# A helical minibinder against TusB

A tyrosine on a target helix is the landmark of this site, with aliphatic side chains and acidic residues nearby. The target was the sulfurtransferase complex subunit TusB from Candidatus Lokiarchaeota, and the binder had 93 residues. All structures and binding outcomes here were computed, not measured.

The target sequence: MQEKKKIVYLYGFSHTNDAKFDILFEIIQEHSQLNIDMIIIFLHDGVIGTSKRTLTTEKLRNLLNLPISVYALIPDIKARGMDPKTLNDKVKGIGYDQLVDVLVESEKIVSWM

The starting binder: NDDDDDDDDKDSDSRLLRRIRRIFREFAADKGSDQDIVHTFLELVIFALQLIRGDDIDEDEARDKLEDLRDENKDNEDIQEVIELILDFIDDQ

Predicted structure:
């Protein structure tokens, strides 16, 4: 039995930057079809738009329907005046300790910050 | 002759990873409200992880980048300490 590869994408741009988000979605969709454990961590401005109190874009909604793990960094949410309790049900809020654990356990880290 | 050391390579990588985790945890606990400083530290952690994984990184180029970061952050003692720990890791390879 082979263990799945884990690849982490750190995404720090606002989702209104459509060009970067489109590229991210295409990469994640392609890799998720290859039986790779894809993990996305939204941080910095990338936490904007992950609240269910804002309009969830169609592309984010489609991304969240893929078989991937999606996190958002709670300190960055709070720094922007957002409430972590309002995160989309498919986005898990994490602290700095869990962020480091995910990075250490991954085989590859791709940083778009 | 002592054969106590047969797992040093594996233990050495594990010790560095535990040290990186502890340093980041302590740094983030102290500085978690200053996002710019924490994000600078995160870039250093990512760089250290890439070095540990044996990516094709030139050690001289890595040292130059770390020394530039050290110069750019002269007044931040926590960032200086982290950079020195990573430089020590490179020297111990």
């Amino acid at each position: 039995m082979q263990e799945k590869k884990k690849i982490v994408y750190l995404y720090g741009f606002s989702h209104t930057n459509d060009a970067k988000f489109d590229i991210l979605f295409e990469i994640i969709q392609e890799h998720s079809q290859l039986n790779i454990d894809m993990i996305i961590i939204f941080l910095h401005d990338g936490v904007i738009g992950t609240s269910k109190r804002t309009l969830t874009t169609e592309k984010l909604r489609n991304l969240l329907n893929l078989p991937i793990s999606v996190y958002a960094l709670i300190p960055d949410i709070k720094a922007r005046g957002m409430d972590p309790k309002t995160l989309n049900d498919k986005v898990k809020g994490i602290g700095y300790d869990q962020l480091v654990d995910v990075l250490v356990e991954s085989e590859k880290i791709v940083s778009w910050m | 002759n002592d054969d106590d050391d047969d797992d040093d390579d594996k233990d050495s990588d594990s010790r560095l990873l535990r040290r990186i985790r502890r340093i980041f945890r302590e740094f983030a606990a102290d500085k978690g409200s200053d996002q710019d400083i924490v994000h600078t530290f995160l870039e250093l952690v990512i760089f250290a992880l890439q070095l540990i994984r044996g990516d094709d990184i030139d050690e001289d180029e890595a040292r130059d980048k770390l020394e530039d970061l050290r110069d750019e952050n002269k007044d931040n003692e926590d960032i200086q300490e982290v950079i020195e720990l990573i430089l020590d890791f490179i020297d111990d390879q």

That tyrosine, target Y96, met both of the binder's first two helices. Each variant was built on the working design, the best so far, and compared with it.

## Along the two binding helices

We begin with F24L/R53S. Binder F24, in helix 1, lay against target Y96 and V100, while R53, in helix 2, hydrogen-bonded to the target backbone at L103, V104 and S106. For this variant, predicted affinity declined. Leucine kept only Y96 and serine made no lasting contact, so both were probably too short.

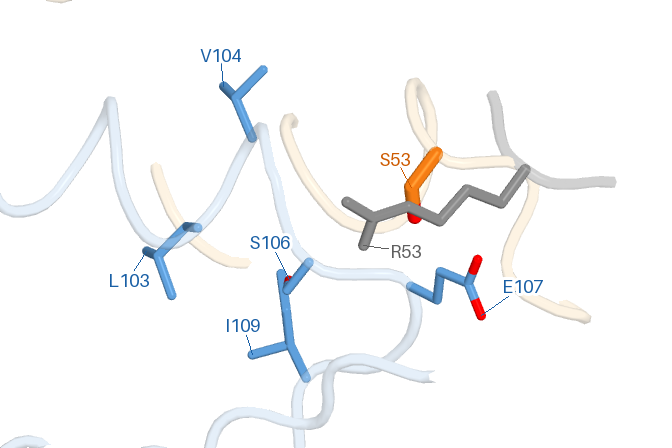
R53S near target L103, V104 and S106, with the old side chain gray, the new one orange and target residues blue. Here and below, any dashes link polar atoms that lie close in one sampled model; the text goes by what most predictions agree on, which may be fewer bonds.

Q35V/E43Q altered helix 2, where Q35 touched target A79 and E43 grazed target M113. In silico, affinity was on par with the working design. Valine added target P75 and Q43 had no stable contact, with no evident net benefit.

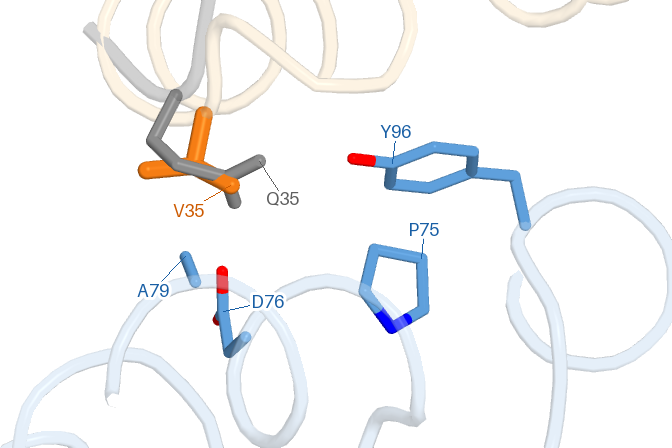
Q35V beside target P75 and A79.

H39F/R53K replaced the backbone-binding arginine and a helix 2 histidine that touched target H44 and hydrogen-bonded to D76. When it was modeled, the complex was essentially unaffected. Phenylalanine exchanged the D76 bond for packing with target M113, perhaps an even trade. Lysine kept the backbone bonds and added target I109.

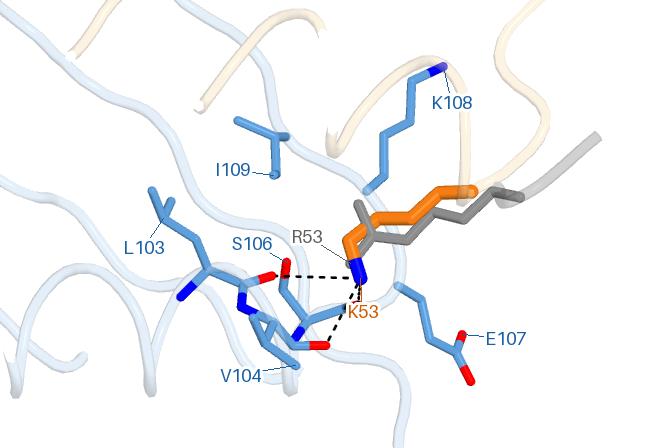
R53K near target L103, V104, S106 and I109.

In L17W/Q50R, helix 1's L17 had no regular partner, and helix 2's Q50 brushed target I109. Predicted affinity fell. Tryptophan reached target V104, but arginine found no partner, and binder H39 lost its bond to target D76. The added bulk may have disturbed the fit.

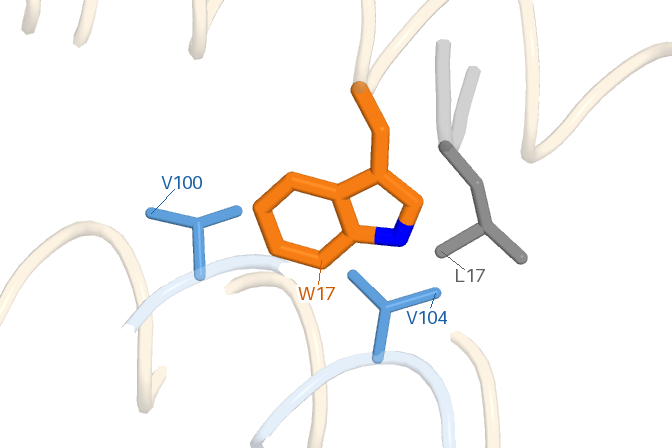
L17W beside target V100 and V104.

R21L/Q35V replaced helix 1's R21, salt-bridged to target D101, and the glutamine beside target A79. In silico, affinity improved greatly, and this became the working design. L21 settled against target V100, V35 against P75 and A79, and binder H39 gained target L43. Nonpolar burial plausibly outweighed an exposed salt bridge. The earlier neutral result with Q35V points toward R21L, though neither was tested alone.

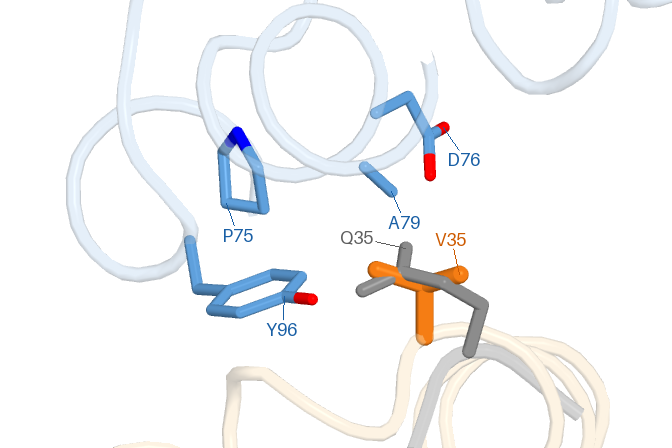
Q35V with target P75, D76, A79 and Y96.

## The acidic patch and the backbone edge

R25V/R53K changed both R53 and helix 1's R25, which now bridged target D97 and D101. The modeled complex was destabilized. Valine only skimmed target D97 and V100, and binder G32 lost its backbone bond to Y96. Lysine held the target backbone at V104 and S106, leaving the missing salt bridges as the likelier cause.

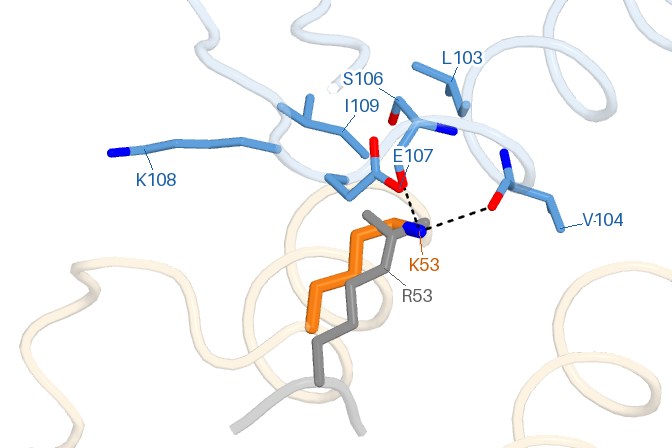
R53K beside target V104, S106 and I109.

I46M/R53Q paired another replacement of that backbone-binding arginine with one at helix 2's I46, which touched target L10. Predicted affinity dropped sharply. Methionine reached target S111 and M113 instead, while glutamine merely grazed K108 and I109. Binder L49 lost target L103 and V104, suggesting that the helix had slipped without its backbone anchor.

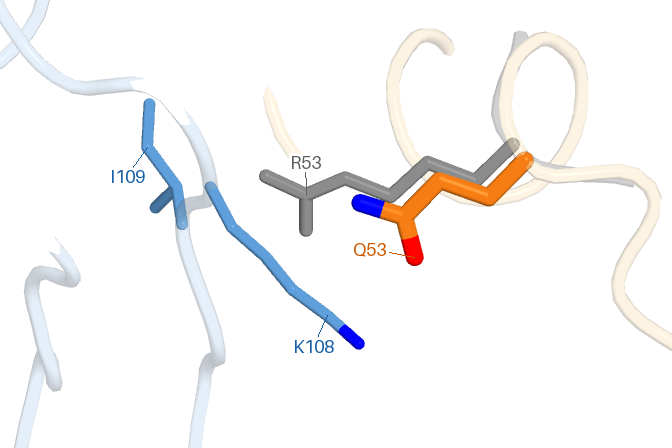
R53Q near target K108 and I109, with the old binder superimposed on the new pose.

R53K/D55P involved the same arginine and a binder loop aspartate with no persistent target contact. In silico, affinity matched the working design. Proline also stayed clear, and lysine bonded to the target backbone at V104 and S106 while touching I109. A long, positive donor apparently sufficed.

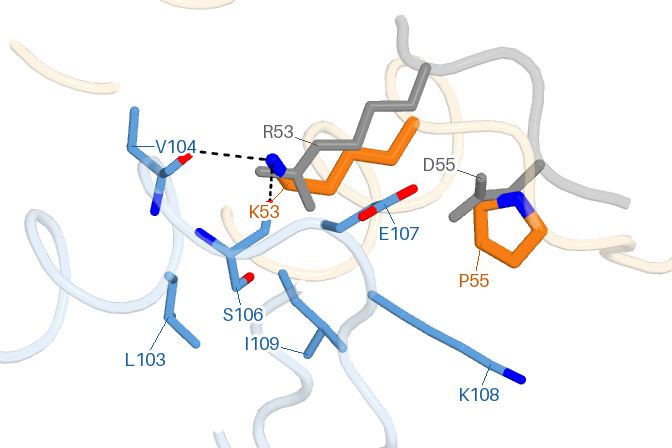
R53K/D55P, with target V104, S106 and I109.

R25H/H39Y replaced the arginine bridging target D97 and D101, and the histidine now touching target L43 and hydrogen-bonding to H44 and D76. The modeled complex was severely destabilized. No reliable binding arrangement emerged, so contacts cannot explain the result.

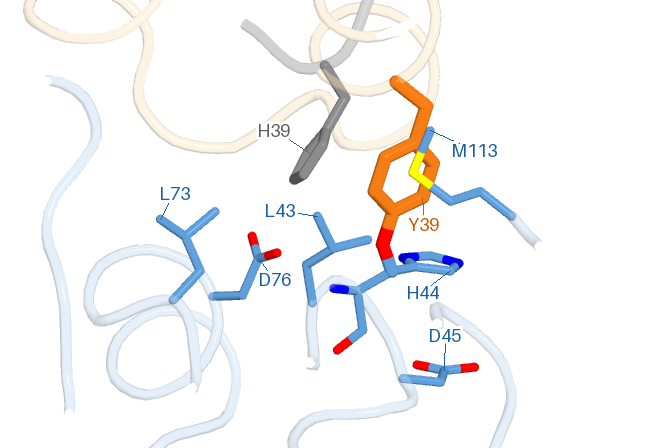
H39Y near target L43, H44, D76 and M113.

## The hydrophobic center and its borders

In L42I/R53V, helix 2's L42 rested against target L99, and R53 held the target backbone. Predicted affinity declined steeply. Isoleucine retained L99, but valine, whose side chain cannot hydrogen-bond, only brushed target E107. Binder H39 also lost target L43 and its bond to H44. The missing backbone bonds probably contributed.

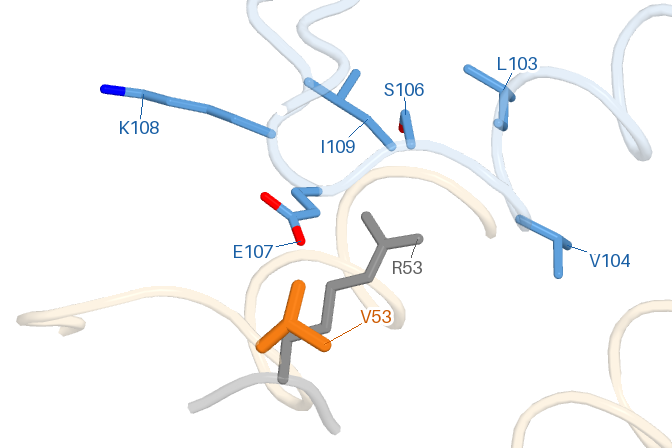
R53V near target V104, S106 and E107.

A28I/L49Y enlarged helix 1's A28, against target Y96, and helix 2's L49, among target L103, V104 and I109. In silico, affinity fell far below the working design. Isoleucine kept Y96, but tyrosine lay against target K108 and I109, and binder F24 and G32 lost Y96. Crowding may have displaced the binder.

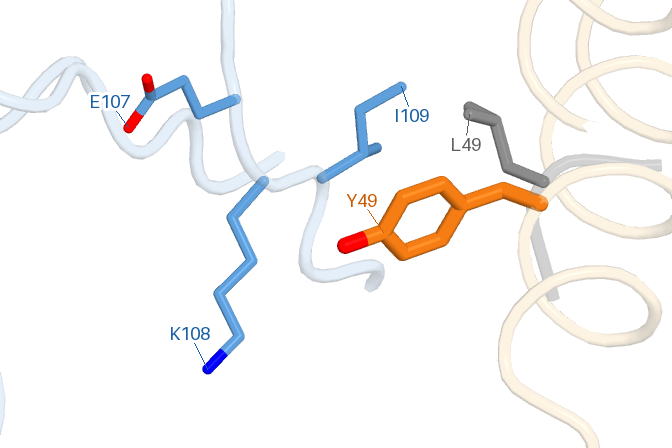
L49Y near target K108 and I109, with the old binder superimposed on the new pose.

H39F/R53K then returned, now alongside L21 and V35, replacing the histidine by target L43, H44 and D76 and the backbone-binding arginine. When it was modeled, the complex was stabilized, and this became the working design. F39 nestled against target L43, H44 and M113, and binder I46 gained M113. K53 bonded to the target backbone at V104 and S106 and touched I109.

Fuller nonpolar packing is a plausible reason. The same pair had been neutral before, so its value seemed to depend on the rest of the binder.

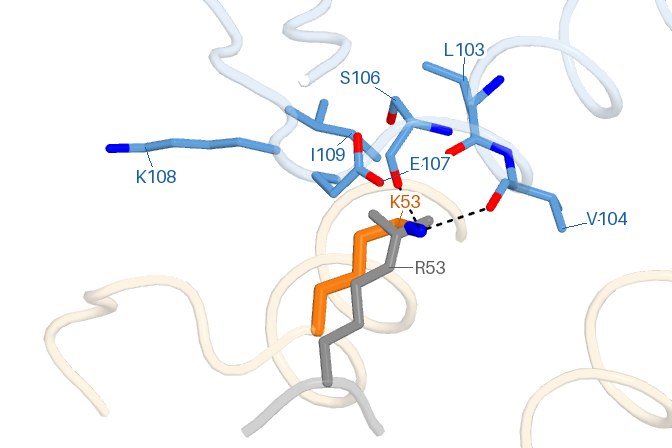
R53K with target V104, S106 and I109.

## Around Y96 and along helix 2

D36Q/V38D altered helix 2, where D36 skimmed target H44 and V38 lay against Y96. Predicted affinity declined greatly. Glutamine bonded to target D76 and touched A79, but D38 had no stable contact. Binder V35 lost target P75 and A79, while binder D34 paired with target K78. A charge probably suited the face of Y96 poorly, shifting the pose.

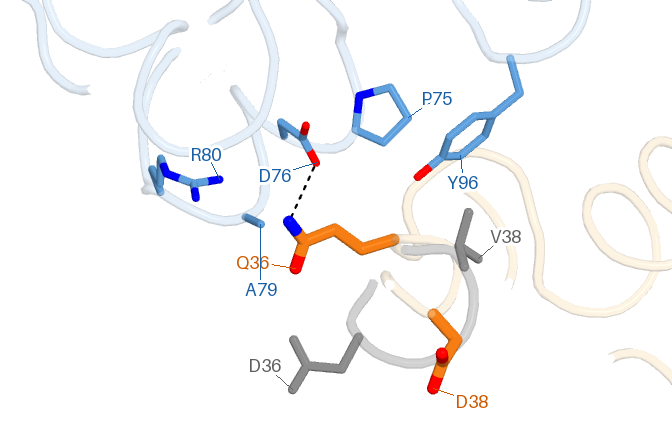
D36Q/V38D near target D76, A79 and Y96, with the old binder superimposed on the new pose.

F24W/Q50E replaced the ring against target Y96 and V100, and a glutamine now bonded to the backbone of target I109. In silico, affinity was far below the working design. The prediction gave no trustworthy placement, leaving the cause unresolved.

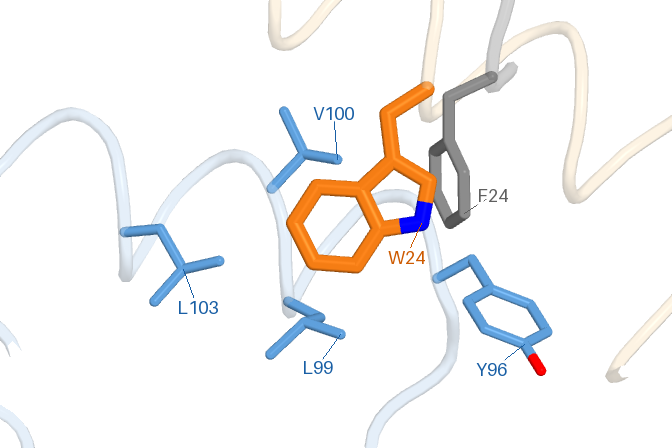
F24W near target Y96, L99, V100 and L103.

L42M/L49F changed the leucine on target L99 and the one among target L103, V104 and I109. The modeled complex was strongly destabilized. Methionine added target L43 and M113, but phenylalanine kept only I109, and binder K53 lost I109 and its V104 bond. As with tyrosine, a ring at 49 seemed too bulky.

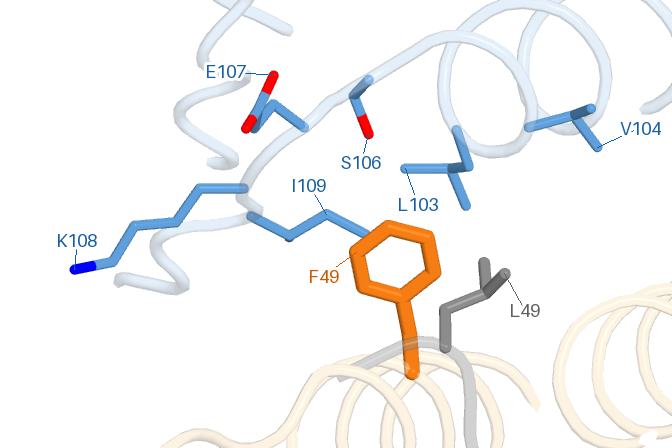
L49F near target L103, V104 and I109.

F24W/F39R replaced the phenylalanine on target Y96 and V100, and the one on target L43, H44 and M113. Predicted affinity dropped sharply. Tryptophan kept its partners and bonded to target D97, but binder L21 lost V100, R25 its D97 salt bridge, and A28 its contact with Y96. Arginine only grazed target D76 and Y96. Crowding at 24 and lost packing at 39 could both have contributed.

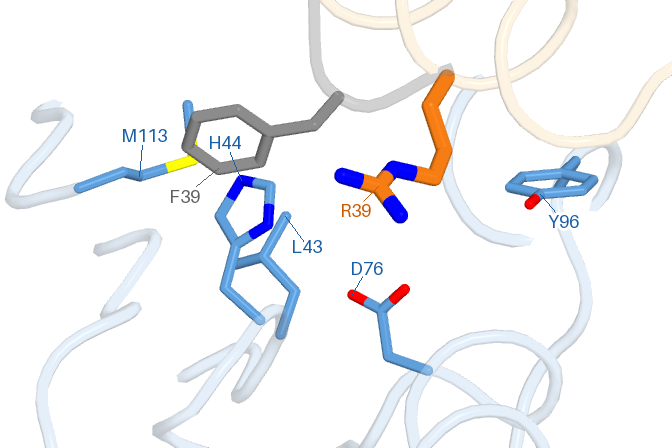
F39R near target L43, H44, D76, Y96 and M113.

## The interface as a whole

The best design carried R21L/Q35V/H39F/R53K. Its interface was confidently modeled, and its predicted binding was far better than the start's.

The final sequence: NDDDDDDDDKDSDSRLLRRILRIFREFAADKGSDVDIVFTFLELVIFALQLIKGDDIDEDEARDKLEDLRDENKDNEDIQEVIELILDFIDDQ

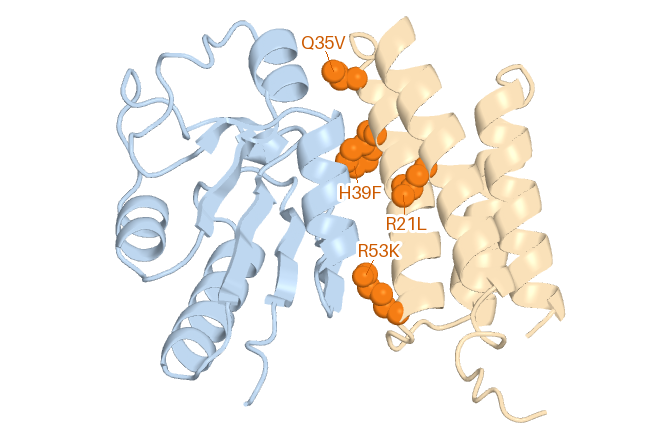
The final complex, with the target pale blue, the binder pale orange and side chains that differ from the start as orange spheres.

So what does this target want? The predictions favored a closely fitted nonpolar face. Binder F24, A28 and V38 surrounded target Y96, with a backbone bond from G32, while L21 covered target V100 and V35 met P75 and A79. Further along, binder F39, L42, I46 and L49 covered target L43, M113, L99, L10, L103, V104 and I109.

At the edges, the models favored arginine at binder 25, facing target D97 and D101, and lysine or arginine at 53 to reach the target backbone, with Q50 bonding nearby. They argued against shorter side chains at 25 or 53, rings at 49, charges at 38 or 39, and resizing F24. Because replacements came in pairs, each of these preferences remains an inference.